# Nanobody substitutions against a plasmid stabilization protein

The nanobody covers a surface where a strand near the target's N-terminus meets neighbouring helices, with hydrophobic side chains lying among polar and charged ones. The target is a plasmid stabilization system protein, or possibly one domain of it, from the unclassified Parcubacteria group. All structures and outcomes here are computed predictions, with no experimental test behind them.

Target sequence: MAKWTIILSPLAIGHFNDLQPKQRQIIAHAIDRMHDNPFIGDVKALQGKEWKGRYRKRVGRFRIIFIPYQKILHIKISAIVMRSEQTYW

Starting nanobody: QVQLVESGGGLVQAGGSLRLSCAASRRTLDYYTVAWFRQAPGKEREFVAKINSIGGSTTYGDSVKGRFTISRDKGKNTVYLQMDSLKPEDTAVYYCAAIFLGGDRTDPDSYDYWGQGTQVTVSS

A model of the two together, with the target as the first chain:
């Protein structure tokens, strides 16, 4: 079974720290499952040249923005944002 | 990348106690699940105990349950393994390992970061 190593950007760490406790647990559970497979669930590739190679995983009201590096089985989480903040990123 | 350094190993008589420390640097352990594994000569690494990243729940291997206690001191960025009622069978190199968030993982291959290990020897 493939295992993915997960790294959060400094920005994503900040977003994660700012979550309320109940939301943090939900997001943490979702991220933990990405160790096994980041593409399970509501996942779509982001469109546009500036977003090439980036994906978003929807978890409740939040999106997890990430970049999978398939050759080394690494996932870089670049942001964790509410959907109402989509234009913010 | 988090760096881990174990300490506190040594020689102890059966029935005695030791406390191992796993100190982290370069990154906080706040969102890491931290586990202890041990390896006796000629054997595979065996899961000993873990403390989860969120909620702080603990899980113990069957051979150490009731005798060992894992804990976390966030202020010192350190995880401890208190080992009581030690037996000769506990003799091994003890390794501290960490993974970001990895809540239910007791398999060594799941852990991304490892210390170099500390020797614990329990004499009869």
């Amino acid at each position: 079974m493939a295992k993915w190593t997960i790294i959060l950007s400094p920005l994503a760490i900040g977003h994660f720290n700012d979550l309320q406790p109940k939301q943090r647990q939900i997001i943490a559970h979702a991220i933990d499952r990405m160790h096994d497979n980041p593409f399970i669930g509501d996942v779509k590739a982001l469109q546009g040249k500036e977003w090439k190679g980036r994906y978003r995983k929807r978890v409740g009201r939040f999106r997890i923005i990430f970049i999978p590096y398939q050759k080394i089985l690494h996932i870089k989480i670049s942001a964790i944002v509410m959907r109402s903040e989509q234009t913010y990123w | 990348q988090v760096q881990l350094v174990e300490s506190g190993g040594g020689l102890v008589q059966a029935g005695g106690s030791l406390r191992l420390s796993c100190a982290a640097s370069r990154r906080t352990l706040d969102y890491y699940t931290v586990a202890w594994f041990r390896q006796a000569p000629g054997k595979e690494r065996e899961f000993v105990a873990k403390i989860n990243s969120i909620g702080g729940s603990t899980t113990y291997g069957d051979s150490v349950k009731g005798r060992f206690t894992i804990s976390r001191d966030k202020g010192k960025n350190t995880v401890y393994l208190q080992m009581d009622s030690l037996k000769p069978e506990d003799t091994a190199v003890y390794y501290c390992a960490a993974i970001f968030l990895g809540g239910d993982r007791t398999d060594p291959d799941s852990y991304d970061y490892w210390g170099q290990g500390t020797q614990v020897t329990v004499s009869s």

Residues are numbered sequentially along each chain, without an antibody numbering scheme. Every substitution is in the binder, and each candidate is compared with the parent sequence, the best design up to that point.

## 1. L101R

According to the prediction, L101R makes the binder worse at holding the target. Leu101, in CDR3, packs against the target's helical residues Phe16, Ala28 and Ile31, whereas the arginine candidate cannot be placed with confidence. A long, charged side chain probably suits this nonpolar patch poorly. The parent sequence stays.

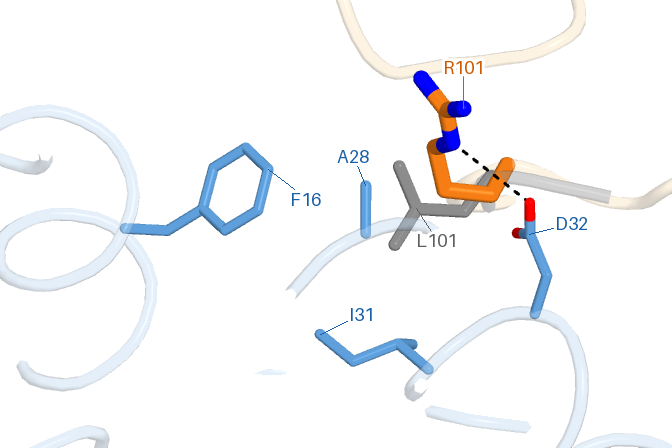
L101R near the target's Phe16, Ala28, Ile31 and Asp32, with the old side chain in gray, the new one in orange and target residues in blue. Dashes in these pictures mark polar contacts in a single prediction; some don't hold up in repeat predictions, and the text doesn't count them.

## 2. I99V

With I99V, predicted binding is diminished. Ile99 in CDR3 rests against the target's His35, and shortening it to valine leaves the position of the binder uncertain. Valine keeps the branched, hydrophobic character but has one carbon fewer, so the reach of isoleucine may matter here. Ile99 is retained.

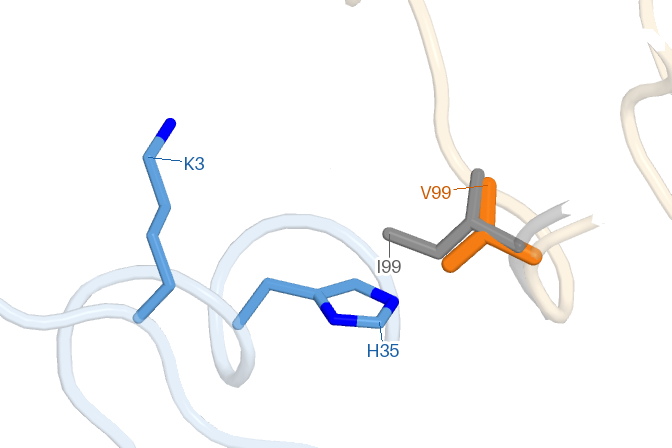
I99V with the target's Lys3 and His35.

## 3. F100R+R105Y

Relative to the parent sequence, F100R+R105Y weakens the predicted interaction. In CDR3, Phe100 packs on the target's Leu8 and makes a backbone hydrogen bond to its His35. The binder's Arg105 forms salt bridges with the target's Asp32 and Asp36, hydrogen-bonds to the Asp32 backbone and lies against His35.

No reliable binding mode emerges for the candidate. It puts a charge at a hydrophobic contact and removes one from an acidic site, and either could be responsible. Neither substitution is kept.

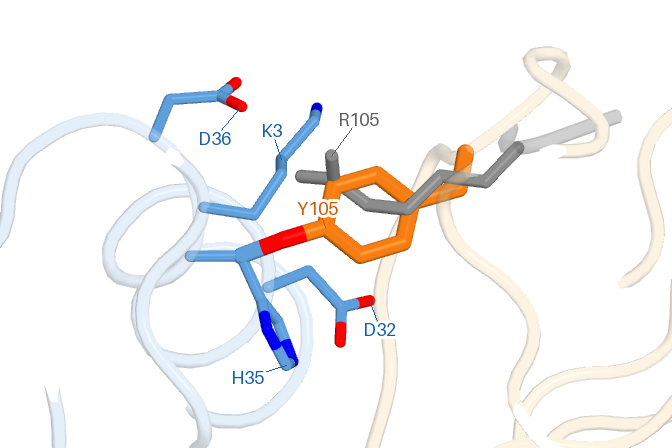
R105Y with the target's Lys3, Asp32, His35 and Asp36.

## 4. Y31E+R105K

The Y31E+R105K candidate is expected to bind more loosely. Tyr31 in CDR1 packs on the target's Phe16 and Asn17 and hydrogen-bonds to the latter, while the binder's Arg105 pairs with the two target aspartates. The new complex is too uncertain to assign contacts. Glutamate gives up the aromatic ring, and lysine keeps the charge but lacks arginine's broad hydrogen-bonding group. Their effects cannot be separated, and both are dropped.

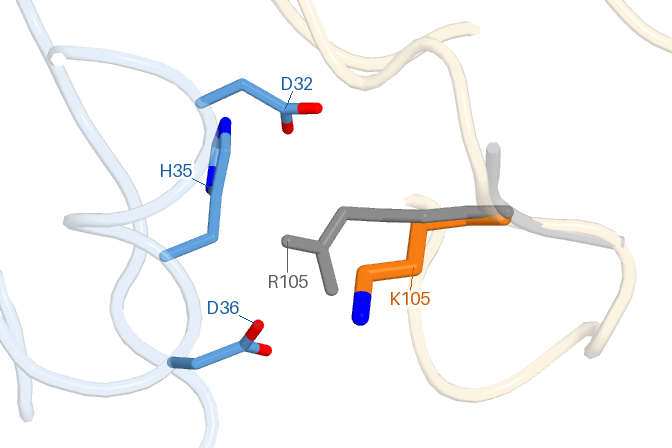
R105K, laid onto the earlier design's pose, with the target's Asp32, His35 and Asp36.

## 5. S110R

S110R leaves the binder no better or worse at holding the target, according to the prediction. Ser110 in CDR3 only grazes the target's Lys3. Arginine makes a backbone hydrogen bond to that residue and a salt bridge with the target's Asp36. These contacts bring no clear benefit, perhaps because ordering a flexible, exposed side chain costs about as much as it returns. The parent sequence is unchanged.

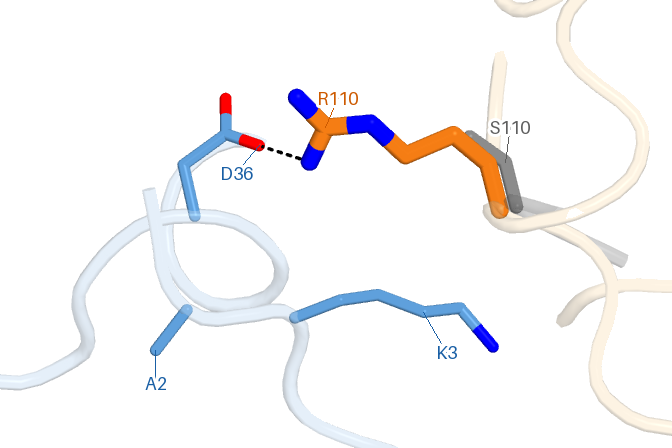
S110R with the target's Ala2, Lys3 and Asp36.

## 6. L101W

Modelled binding declines with L101W. Where leucine fits against the target's Phe16, Ala28 and Ile31, tryptophan yields no dependable placement. Taken with the arginine result, this suggests that hydrophobicity alone is insufficient and that the site also selects for size and shape. Leucine stays.

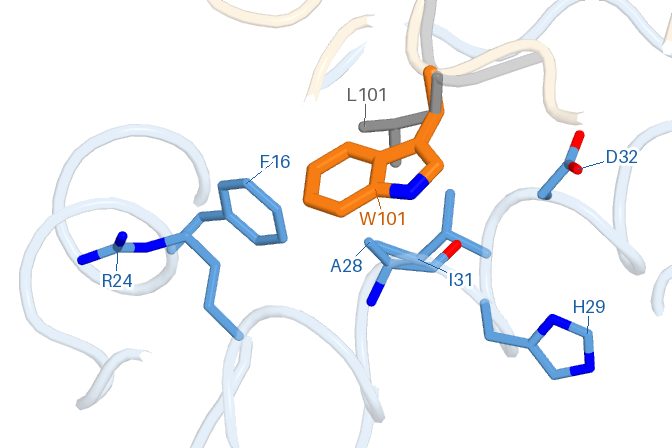
L101W, laid onto the earlier design's pose, with the target's Phe16, Arg24, Ala28, His29, Ile31 and Asp32.

## 7. G103A

Compared with the parent sequence, G103A makes the predicted interaction far stronger. Gly103 in CDR3 forms a backbone hydrogen bond to the target's Asp32. Alanine preserves it, and the binder's neighbouring Gly102 gains a second backbone bond to the same aspartate. Because alanine allows fewer backbone conformations than glycine, it may settle the loop into a shape that presents both bonding groups. This candidate becomes the parent sequence.

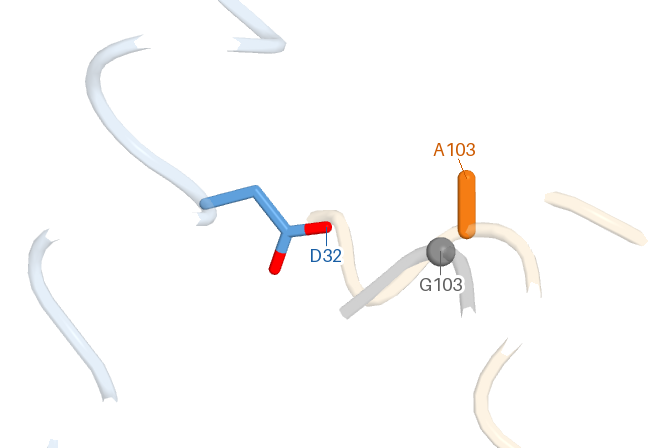
G103A with the target's Asp32.

## 8. R27D

The R27D candidate is predicted to bind far more loosely. Arg27 in CDR1 makes only glancing contact with Ile7 and Leu8 on the target's strand, yet with aspartate the binder has no well-defined position. Such light contact does not explain so large a loss. The substitution both reverses the charge and shortens the side chain, and it is discarded.

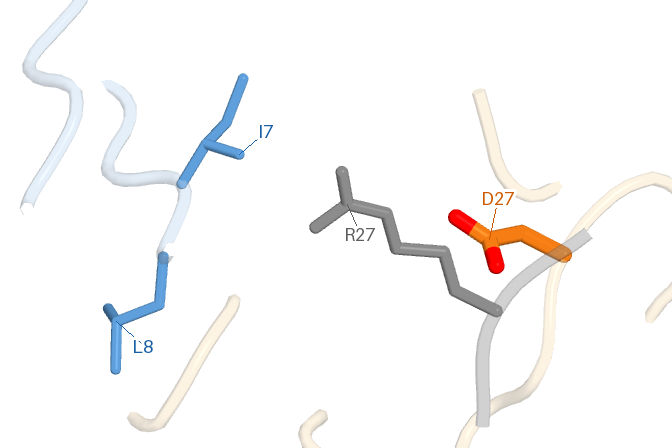
R27D with the target's Ile7 and Leu8.

## 9. S57T

The prediction finds the binder about equally able to hold the target with S57T. Neither serine nor threonine at this CDR2 position makes a persistent target contact. An extra methyl group away from the interface appears to matter little, and Ser57 remains.

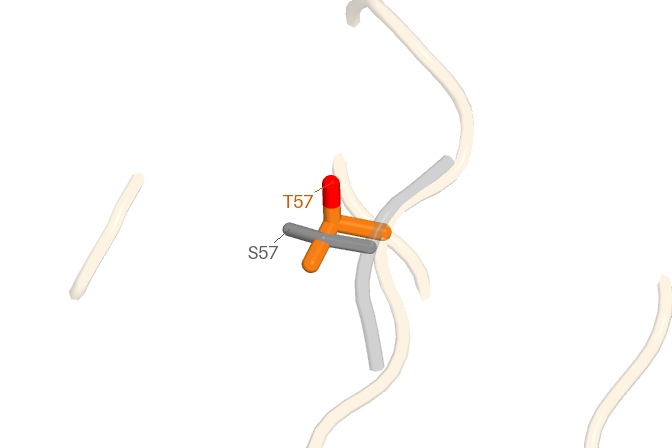
S57T, with no target residue close enough to be drawn.

## 10. L101Q+Y113M

Predicted binding is greatly diminished with L101Q+Y113M. In the current parent sequence, Leu101 packs on the target's Phe16, Ala28, Ile31 and Asp32, while Tyr113, at the end of CDR3, just brushes the target's Thr5. The candidate has no trustworthy pose. The more extensive contacts make position 101 the likelier cause, although this pair alone cannot establish that. Neither substitution is carried forward.

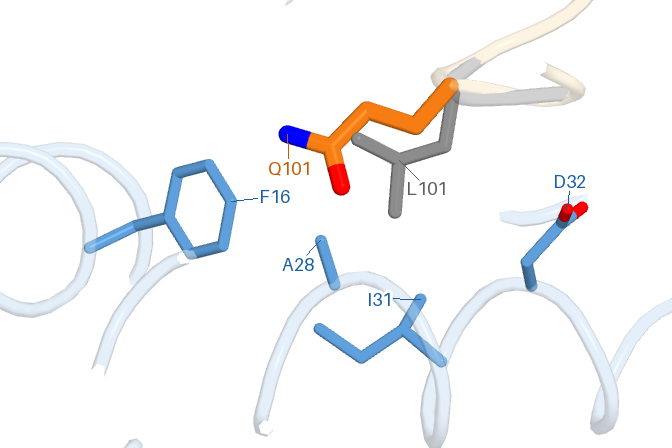
L101Q, laid onto the earlier design's pose, with the target's Phe16, Ala28, Ile31 and Asp32.

## 11. L101Q

Relative to the parent sequence, L101Q alone makes the computed interaction far weaker. Leucine's packing on the target helices again gives way to an uncertain complex, so this substitution is enough to cause a large loss without Y113M. Glutamine is close to leucine in size, but its polar amide is probably costly to bury against the target's Phe16 and Ile31. The charged, bulky and polar replacements all point to a preference for a compact aliphatic residue, and Leu101 is kept.

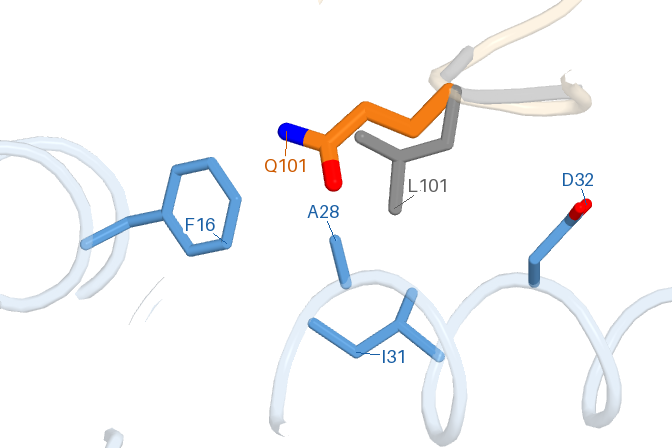
L101Q alone, laid onto the earlier design's pose, with the target's Phe16, Ala28, Ile31 and Asp32.

## 12. R27L

With R27L, the binder is expected to attach far more loosely. Leucine might seem suited to the target's Ile7 and Leu8, which arginine only skims, but the binding mode becomes unresolved. Since neutral leucine and acidic aspartate both fare badly, an added negative charge cannot be the whole explanation. Arginine may support the CDR1 conformation or contribute through its positive charge, though the contacts show neither. Arg27 stays.

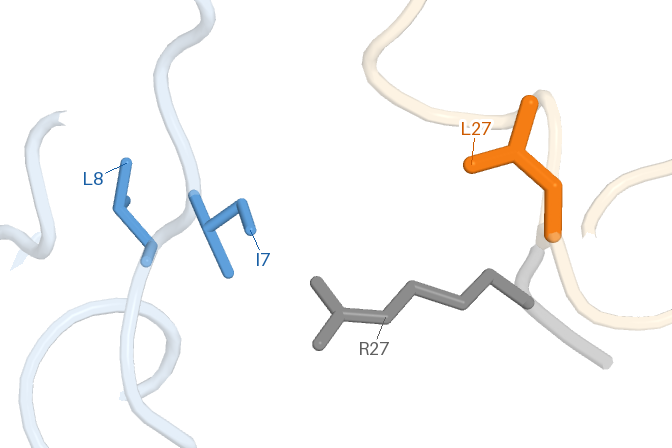
R27L with the target's Ile7 and Leu8.

## 13. D109K+S110D

According to the prediction, D109K+S110D makes the binder better at holding the target. In CDR3, Asp109 lightly touches the target's Met1, and Ser110 has no lasting contact in this parent sequence. Afterwards, Lys109 grazes the target's Lys3 and Asp110 forms a backbone hydrogen bond to it. The binder's Arg105 also comes near the target's Arg33, a potentially repulsive pairing.

Moving the negative charge one position along may suit the nearby target lysine. The backbone bond alone is a doubtful explanation, since S110R made one without benefit. Neither substitution can be credited separately, and both enter the parent sequence.

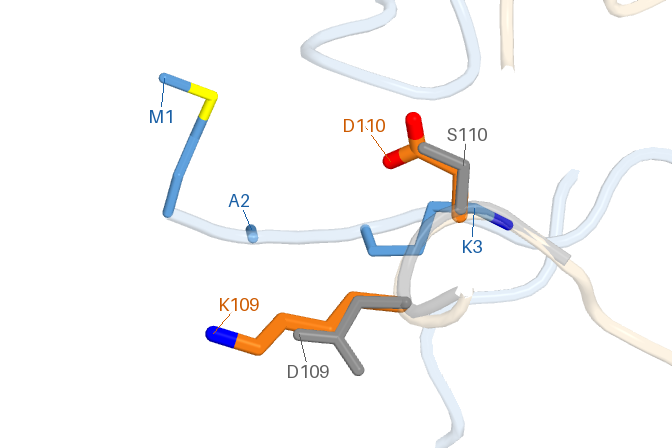
D109K+S110D with the target's Met1, Ala2 and Lys3.

## 14. F100L

F100L reduces modelled binding. Phe100 here packs on the target's Leu8 and Ile31, spanning strand and helix. Leucine keeps the backbone hydrogen bond to the target's His35 and the Leu8 contact, but exchanges Ile31 for Ile6 on the strand. The binder's Arg105 is no longer near the target's Arg33, yet any relief from this falls short. The larger aromatic ring probably fills the space between strand and helix better, and it is retained.

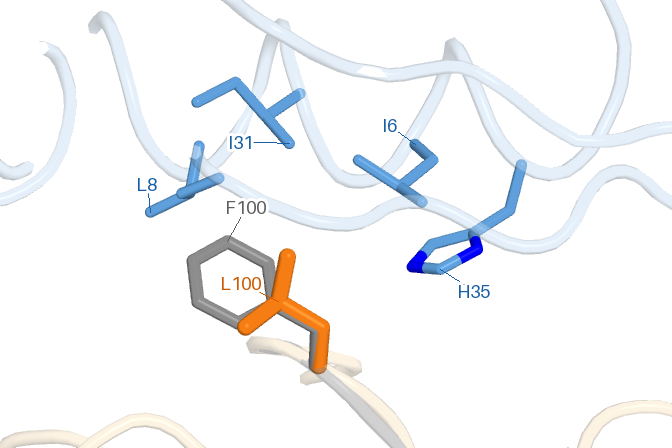
F100L with the target's Ile6, Leu8, Ile31 and His35.

## 15. S53G

Relative to the parent sequence, S53G strengthens the predicted interaction. Neither residue at this CDR2 position touches the target consistently, so direct contacts do not account for the gain. Glycine may let the loop adjust around the adjacent Ile54, which packs on the target's Phe16, but this is speculative. S53G joins the parent sequence.

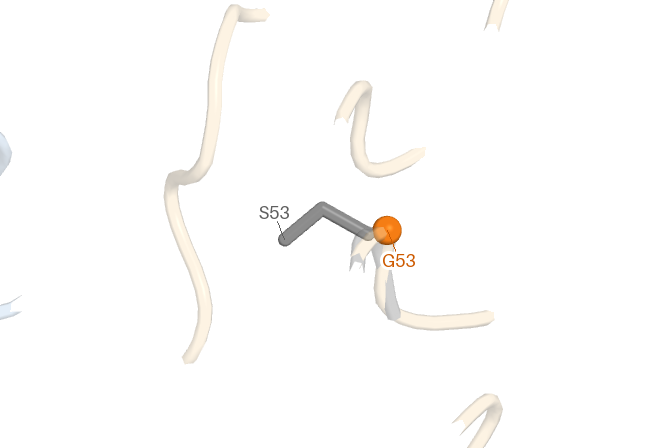
S53G, with no target residue close enough to be drawn.

## 16. R105Q

The R105Q candidate is predicted to bind about as tightly as the parent sequence. Arginine forms salt bridges with the target's Asp32 and Asp36 and a hydrogen bond to the Asp32 backbone. Neutral glutamine makes no stable contact, and the binder adopts a different pose. The tie therefore compares two arrangements and does not show that the salt bridges are dispensable in the original one. Arg105 is kept.

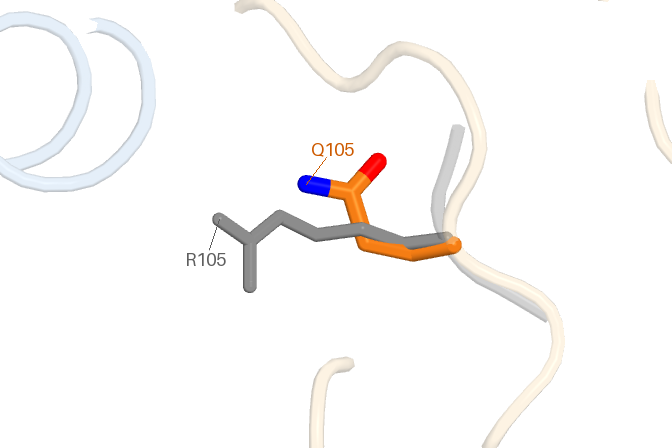
R105Q, with the old binder laid onto the new pose and no target residue close enough to be drawn.

## 17. G102A+D104L

With G102A+D104L, the binder is predicted to be far worse at holding the target. In CDR3, Gly102 makes a backbone hydrogen bond to the target's Asp32, whereas alanine merely grazes it. Position 104 touches that aspartate only lightly as either residue. The binder's Leu101 also shifts, losing contact with the target's Asp32 and regaining it with Phe16.

The loop may need a backbone geometry that is easiest for glycine at 102, but a contribution from D104L cannot be excluded. The parent sequence stands.

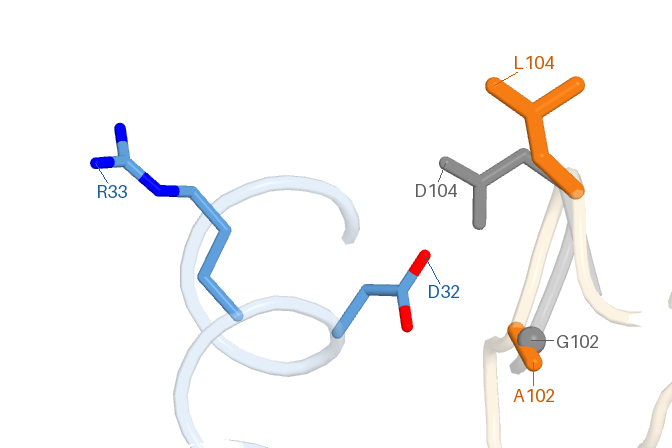
G102A+D104L with the target's Asp32 and Arg33.

## Final design

The best design carries S53G+G103A+D109K+S110D. It is predicted to bind far better than the starting nanobody, and its interface is modelled with confidence.

Final sequence: QVQLVESGGGLVQAGGSLRLSCAASRRTLDYYTVAWFRQAPGKEREFVAKINGIGGSTTYGDSVKGRFTISRDKGKNTVYLQMDSLKPEDTAVYYCAAIFLGADRTDPKDYDYWGQGTQVTVSS

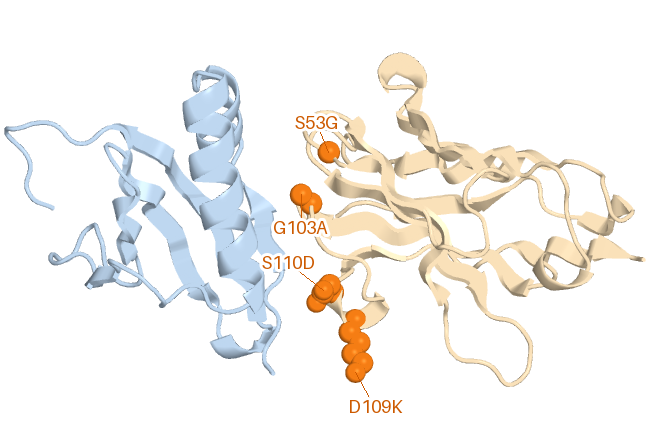
The final complex, with the target in pale blue, the binder in pale orange and the side chains that differ from the start as orange spheres.

## What the target favors

The predictions favor a hydrophobic CDR3 segment: isoleucine at 99 against the target's His35, an aromatic ring at 100 between its Leu8 and Ile31, and leucine at 101 against its Ala28 and Ile31. Next to these, the binder's Gly102 and Ala103 offer backbone hydrogen bonds to the target's Asp32. Arginine at 105 complements the target's Asp32 and Asp36 in this pose, although glutamine does about as well in another.

At the edges, the binder's Tyr31 and Ile54 cover the target's Phe16, with Tyr31 also bonding to Asn17. On the other side, the binder's Asp112 forms a salt bridge with the target's Lys3 and a hydrogen bond to Thr5. The Lys109 and Asp110 pair and Gly53 are also favored, for less certain reasons.

The predictions argue against charged, polar or oversized residues at binder position 101, smaller ones at 99 or 100, and the combined replacement of Gly102 and Asp104. They also favor leaving Arg27 in place, despite how little it touches the target.